Scientist: A tryptophan on a loop stands out at this site on the target, a G-protein coupled receptors family 2 profile 1 domain-containing protein from Sauria.

The target sequence is: MPVAPAVPFVLLLAAAGRAAPARRSTDGSLSGVVQKWKEYQLQCLKYLYEAPPIAAEGKFCNRTFDNYACWPDGLPGTYVNVSCPWYLPWANTVLHGQVYRFCTSEGTWLLKENSTLPWRNLTECEASDQVRASLAASVV

The starting minibinder is: MTEEDLEKLELMREADEKIEELEEKEAELDEDSEEAKEIRAELDFLYSLKEQISSVYNKYIAQ

Modelled complex:
């Protein structure tokens, strides 16, 4: 049931969110996006602190905030997916999109080639309608 | 070009300006300071945001 944990945090942030009147006039501006991003980060830090320990024997990939998305613990040898971050200005067009990581059999996040940065597949969360439609059709 | 596409292109320009500002500030700080870590986090976010917009940018530059 991967959907349930993320939905409560999104609802909590929306409820705490904002009666502030100026938000709409700056909704697509960088300052508005950064403010939402900081709210997302606070929700993520709360989740990382409160989430129960993974029920896994041995190695696993540790939960983290990577400055873009909030990642749960990952089981070795599996892809881990989370919803496109709600702070994106086009979030309404990627509501069903997912961003992916891969947890290796050694319990480490797969890294990008020739990099110390974890690999991520962000294509479902892009602003392009063509890319979003294609990925929604092919991903289950 | 739609109004939505123009807004995304303007967001890209704003992100580029902020990145330049933050990279200059980061260069003046100890890499282990809390201030530098906060700047690096925002830079990482901005780079990811630009990646997410790039398809709109390529659509209009490639014309």
């Amino acid at each position: 049931m991967p959907v349930a944990p993320a939905v409560p945090f999104v609802l909590l942030l929306a409820a705490a969110g904002r009666a502030a009147p100026a938000r709409r006039s700056t909704d697509g501006s960088l300052s508005g996006v950064v403010q939402k991003w900081k709210e997302y980060q606070l929700q993520c830090l709360k989740y990382l602190y409160e989430a129960p320990p993974i029920a896994a024997e041995g190695k696993f990939c540790n939960r983290t905030f990577d400055n873009y998305a909030c990642w749960p613990d990952g089981l070795p040898g599996t892809y881990v997916n989370v919803s496109c971050p709600w702070y994106l200005p086009w979030a309404n067009t990627v509501l069903h999109g997912q961003v992916y990581r891969f947890c290796t059999s050694e319990g480490t996040w797969l890294l990008k080639e020739n990099s110390t940065l974890p690999w991520r597949n962000l294509t479902e969360c892009e602003a392009s309608d063509q890319v979003r439609a294609s990925l929604a059709a092919s991903v289950v | 070009m739609t109004e939505e596409d123009l807004e995304k292109l303007e967001l890209m320009r704003e992100a580029d300006e902020k990145i330049e500002e933050l990279e200059e500030k980061e260069a003046e700080l100890d890499e282990d300071s809390e201030e530098a870590k906060e700047i690096r986090a925002e830079l990482d976010f901005l780079y990811s945001l630009k990646e997410q917009i790039s398809s709109v940018y390529n659509k209009y530059i490639a014309q």

How do they meet?

Colleague: That tryptophan, the target's W90, touches both the first and second helices of the binder. The first also rests against the target's L30, while the second runs across its W37, Y68 and Y87. All structures and outcomes here are computed predictions, untested by experiment.

Scientist: What does K8R/F45Y do to the binder?

Colleague: Predicted affinity is far lower. Originally, K8 in the first helix lies against the target's W90 and A127, and F45 in the second against its V33, V34, W37 and Y87. The mutant cannot be placed reliably, and this pair alone cannot tell us which mutation is responsible.

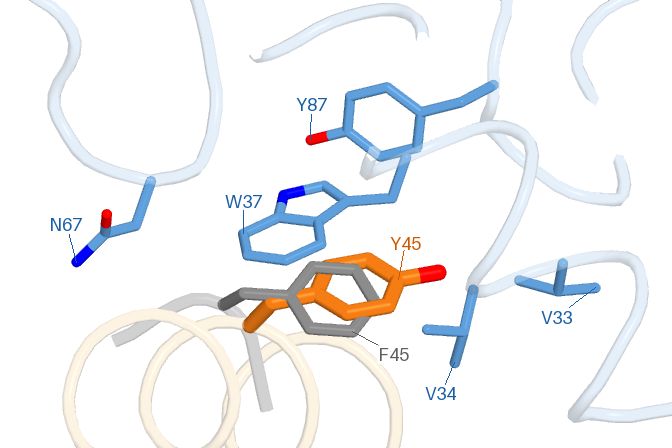
F45Y beside target V33, V34, W37 and Y87, with the old side chain gray, the new one orange and target residues blue. Dashes in these pictures mark polar contacts in a single prediction; some don't hold up in repeat predictions, and the text doesn't count them.

Scientist: And D44S, in the second helix?

Colleague: It is expected to make little difference. Aspartate hydrogen-bonds to the target's N67, whereas serine only rests against it. The binder's Q52 also loses a hydrogen bond to the target's L122 backbone, so neither bond seems essential. The starting sequence remains the working design.

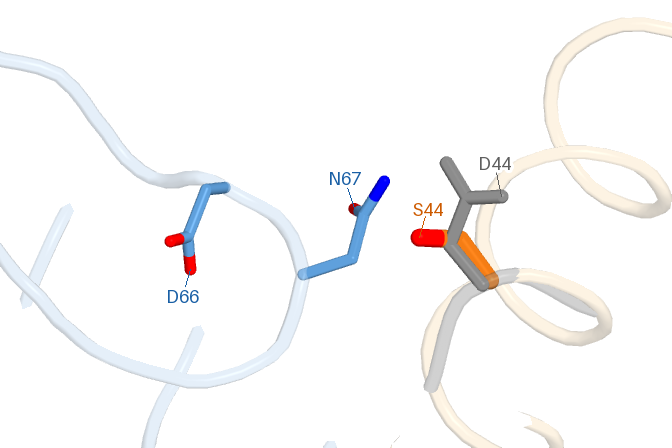
D44S beside target D66 and N67.

Scientist: What about reversing a charge with E14K?

Colleague: That is expected to hurt. From the first helix, E14 hydrogen-bonds to the backbone of the target's L30. Lysine still touches that leucine but cannot accept a hydrogen bond, which may explain the cost.

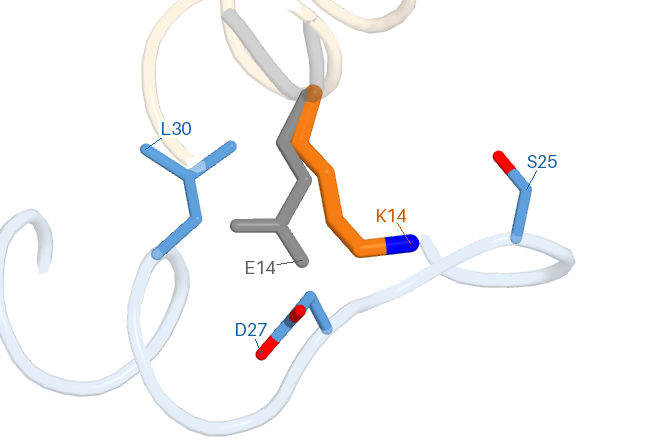
E14K near target S25, D27 and L30, with the old binder laid onto the new pose.

Scientist: How does L11I/A15M fare, in the same helix?

Colleague: Its predicted affinity is much lower. L11 sits against the target's L30, which A15 only grazes, and the mutant has no dependable pose. Altered branching or added bulk might crowd this spot, but the two effects are not separated.

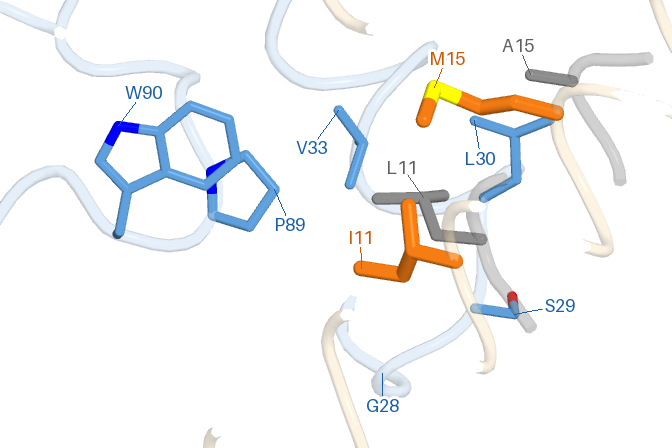
L11I/A15M among target L30, V33, P89 and W90.

Scientist: What happens with F45Y alone?

Colleague: It is expected to hurt badly. The phenylalanine's fit against the target's V33, V34, W37 and Y87 gives way to an uncertain placement. Tyrosine adds only a hydroxyl, which this hydrophobic patch probably cannot accommodate. That suffices to account for K8R/F45Y, leaving the effect of K8R unknown.

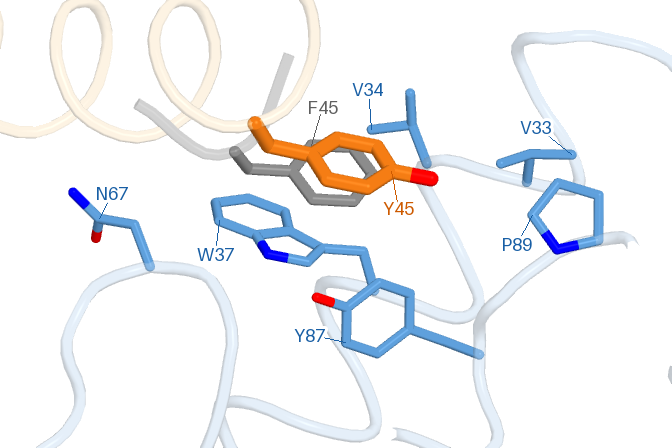
F45Y among target V33, V34, W37 and Y87.

Scientist: And K18G, in the first helix?

Colleague: Predicted affinity is lower. Lysine leans on the target's L30, while glycine keeps no lasting contact, and the binder's Q52 loses its bond to the target's L122 backbone. Lost packing is a plausible cause, and glycine may also loosen the helix.

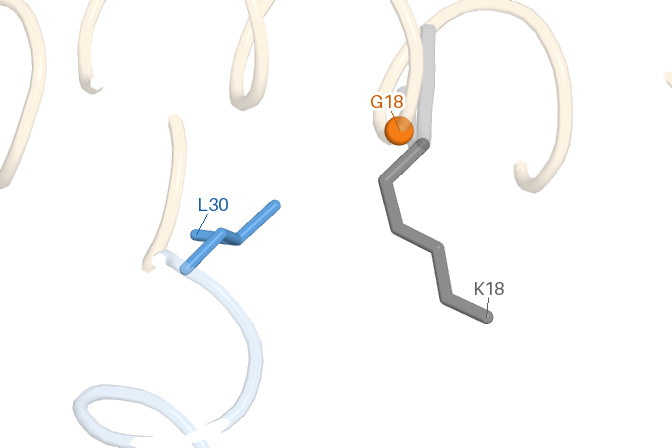
K18G beside target L30.

Scientist: What does S55P do in the second helix?

Colleague: Predicted affinity is far higher, and this mutant becomes the working design. Serine only brushes the target's E126 and S128, whereas proline settles against E126. Elsewhere, the binder's L11 reaches the target's V33, and the target's D129 gains a salt bridge with binder K59, though it also nears the like-charged binder D5. Proline often disrupts helices, but here its rigid ring may shape the binder to suit the target's loop.

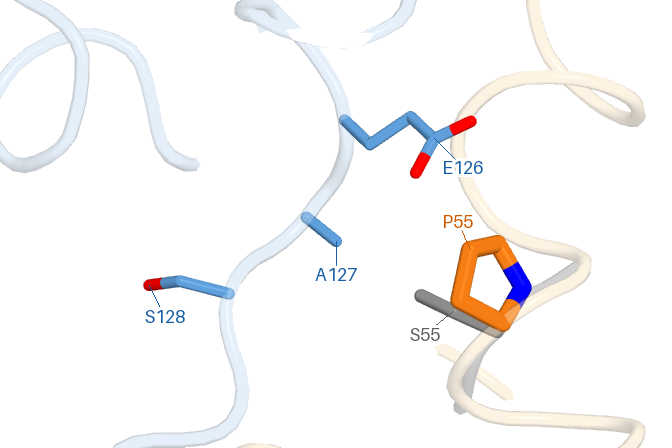
S55P beside target E126, A127 and S128.

Scientist: With that proline in place, what about S48M/L49R?

Colleague: The pair is expected to hurt greatly. In the second helix, S48 touches the target's Y68 and hydrogen-bonds to its R120, while L49 skims its L30, L88 and W90. No trustworthy pose emerges for the mutant. Losing the hydroxyl or putting a charge among hydrophobic residues could each be responsible.

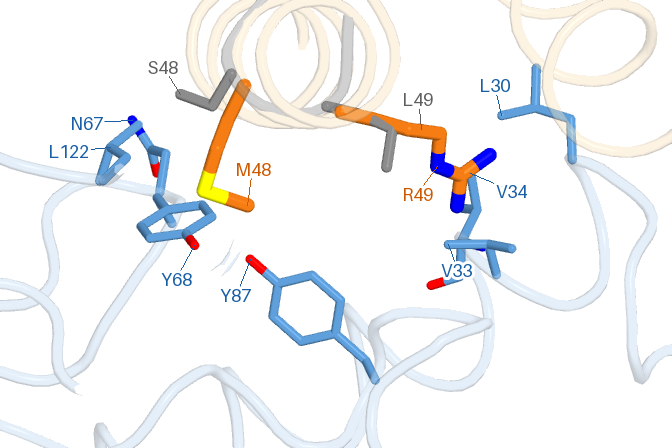
S48M/L49R laid onto the earlier design's pose, near target L30, Y68, Y87 and L122.

Scientist: And Q52P/I53L, a turn further along?

Colleague: Predicted affinity falls steeply. Q52 hydrogen-bonds to the target's Y68 and nestles among its Y68, W90, L122, C125 and E126. Proline retains only W90 and E126, plus the backbone bond to the target's A127. Binder residue 53 touches W90 either way. Lost contacts or a distorted helix may explain the drop, though this mutant isolates neither mutation.

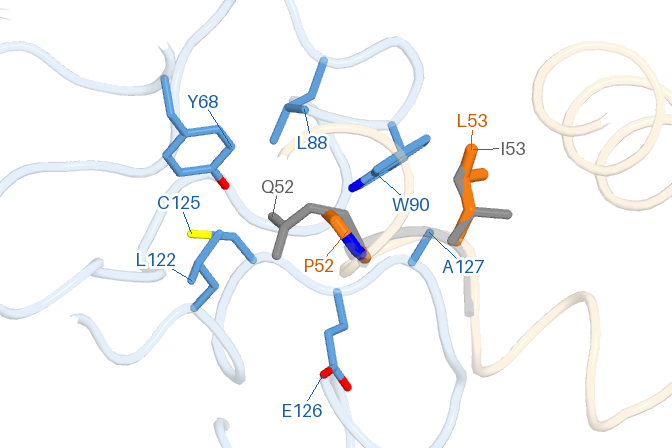
Q52P/I53L among target Y68, W90, L122 and E126.

Scientist: What about Q52I?

Colleague: Predicted affinity is about the same, so the working design keeps glutamine. Isoleucine gives up the hydrogen bonds to the target's Y68 and A127 but fits against its Y68, L88, W90 and L122. Hydrophobic contact apparently compensates.

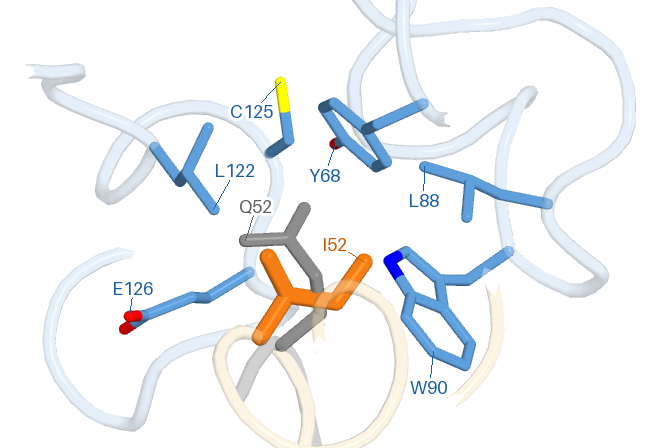
Q52I among target Y68, L88, W90 and L122.

Scientist: And Q52H?

Colleague: That is expected to hurt a great deal. Histidine keeps the hydrogen bond to the target's Y68 and adds its L88, but loses its E126 and A127. The binder's L11 also leaves target V33, while binder E51 gains a salt bridge with target R120. These contacts do not readily explain so large a drop, though a rigid polar ring may fit awkwardly.

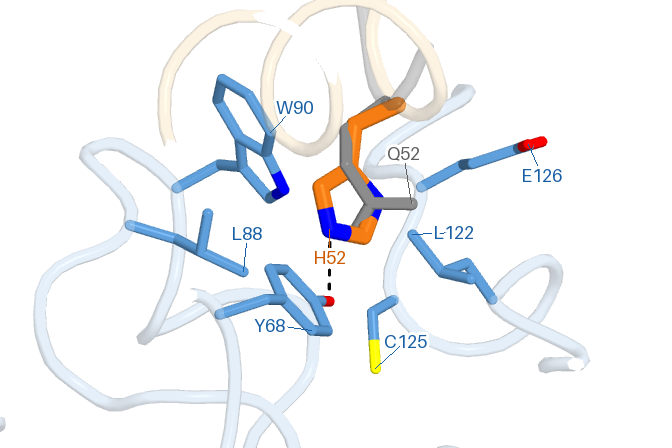
Q52H among target Y68, L88, W90, L122 and C125.

Scientist: How does F45L compare with the working design?

Colleague: It has lower predicted affinity. Leucine touches the target's W37 and Y87, as phenylalanine does here, and binder A41 gains contact with W37. However, the binder's L11 and Q52 lose the target's V33 and L122, respectively. Perhaps the shorter, branched side chain changes how the helices sit.

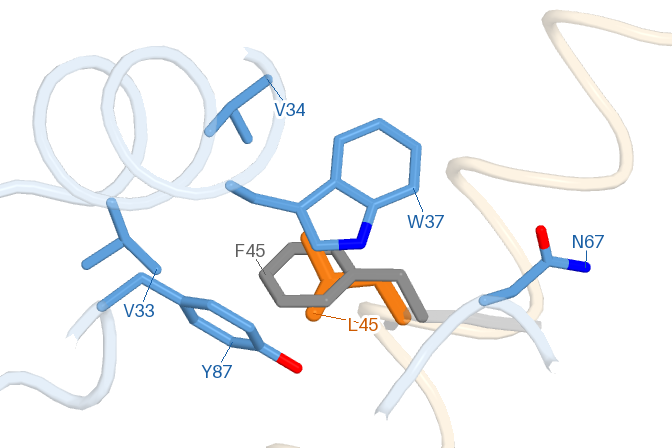
F45L among target V33, V34, W37 and Y87.

Scientist: What does Q52K do?

Colleague: Predicted affinity is much lower. Glutamine's contacts around the target's Y68, W90 and L122 are replaced by no convincing arrangement. This largely hydrophobic pocket probably resists a buried charge.

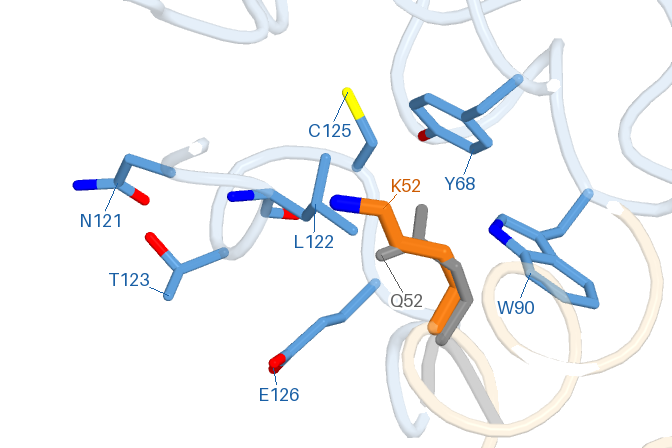
Q52K laid onto the earlier design's pose, near target Y68, W90 and L122.

Scientist: And E4R/I53R, with one mutation in each helix?

Colleague: Together they are expected to hurt severely. E4 hardly reaches the target's Q130, and R4 holds no stable contact. I53 rests on the target's W90, whereas R53 merely grazes its E126, and the binder shifts. Losing that hydrophobic contact seems the likelier cause, but E4R is not ruled out.

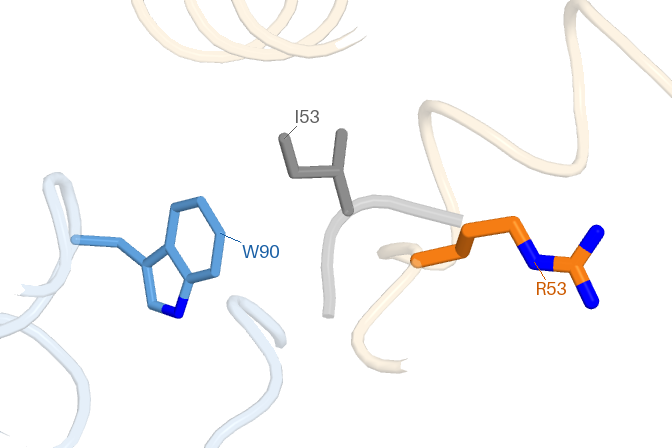
I53R beside target W90.

Scientist: What about Q52V/I53L?

Colleague: It is expected to help, and both mutations join S55P in the working design. Valine loses the target's Y68 but keeps its W90, L122, C125 and E126, along with the A127 backbone bond. L53 stays on W90. The binder's L11 gains target P89, and its E51 forms a salt bridge with target R120. Comparison with Q52P/I53L favors valine over proline, perhaps because it fills the pocket without kinking the helix. The gain over the previous working design belongs to the pair.

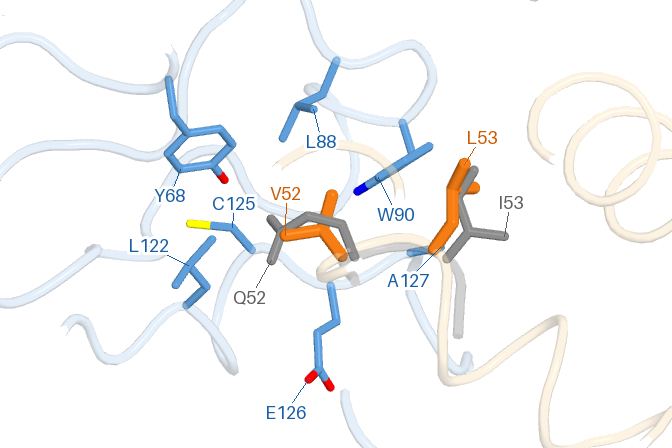
Q52V/I53L among target W90, L122, C125, E126 and A127.

Scientist: From there, what does K8H/F45M do?

Colleague: Predicted affinity barely moves, and the pair is not kept. Histidine preserves lysine's contacts with the target's W90 and A127. Methionine holds the target's W37 but loses its V33 and Y87. Its flexible hydrophobic chain may adapt well enough, or K8H may mask a cost.

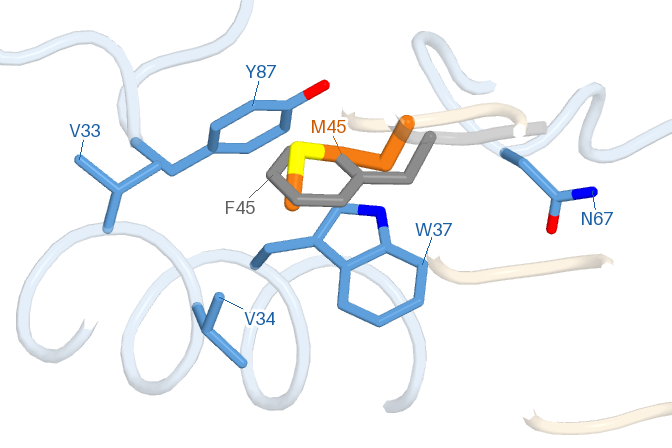
F45M among target V33, W37 and Y87.

Scientist: And K8H/D44G?

Colleague: No real change is expected, so the working design stands. H8 again touches the target's W90 and A127. Glycine loses the hydrogen bond to the target's N67 and scarcely reaches it, while binder F45 picks up target V34. As with D44S, that bond looks dispensable.

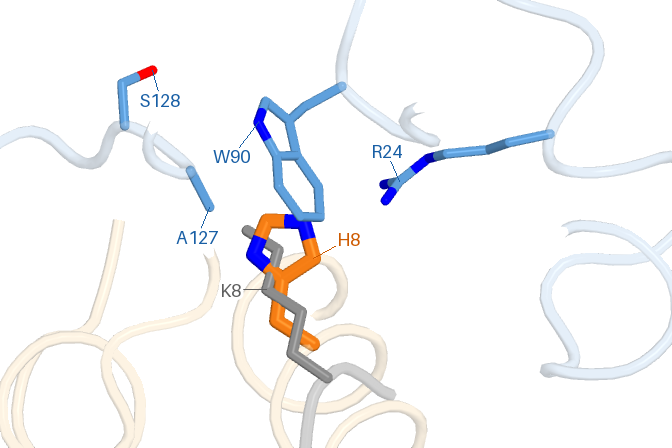
K8H beside target W90, A127 and S128.

Scientist: Which design comes out best overall?

Colleague: The one carrying Q52V/I53L/S55P, with a confidently modelled interface and far higher predicted affinity than the start.

Its sequence is: MTEEDLEKLELMREADEKIEELEEKEAELDEDSEEAKEIRAELDFLYSLKEVLSPVYNKYIAQ

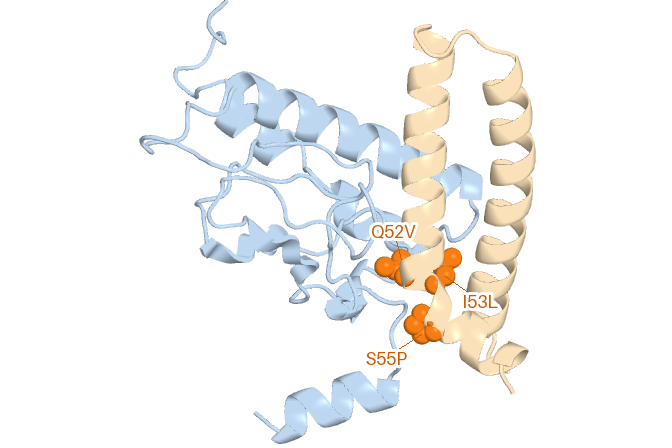
The final complex, with the target pale blue, the binder pale orange and the side chains of Q52V/I53L/S55P as orange spheres.

Scientist: So what does this target want from a binder?

Colleague: The predictions favor proline at binder position 55, against the target's E126, and valine at 52 paired with leucine at 53, around the target's W90. Binder position 45 suits phenylalanine against the target's W37 and Y87, with methionine tolerated alongside K8H. The binder's L11, E14 and K18 are worth keeping around the target's L30 for packing and a backbone hydrogen bond, whereas binder position 44 accepts small residues and position 8 accepts histidine.

On the binder, the predictions disfavor tyrosine or leucine at 45, histidine, lysine or proline at 52, lysine at 14 and glycine at 18. Arginine at 49 or 53, near the target's hydrophobic surface, also looks risky, though that evidence comes only from paired mutations.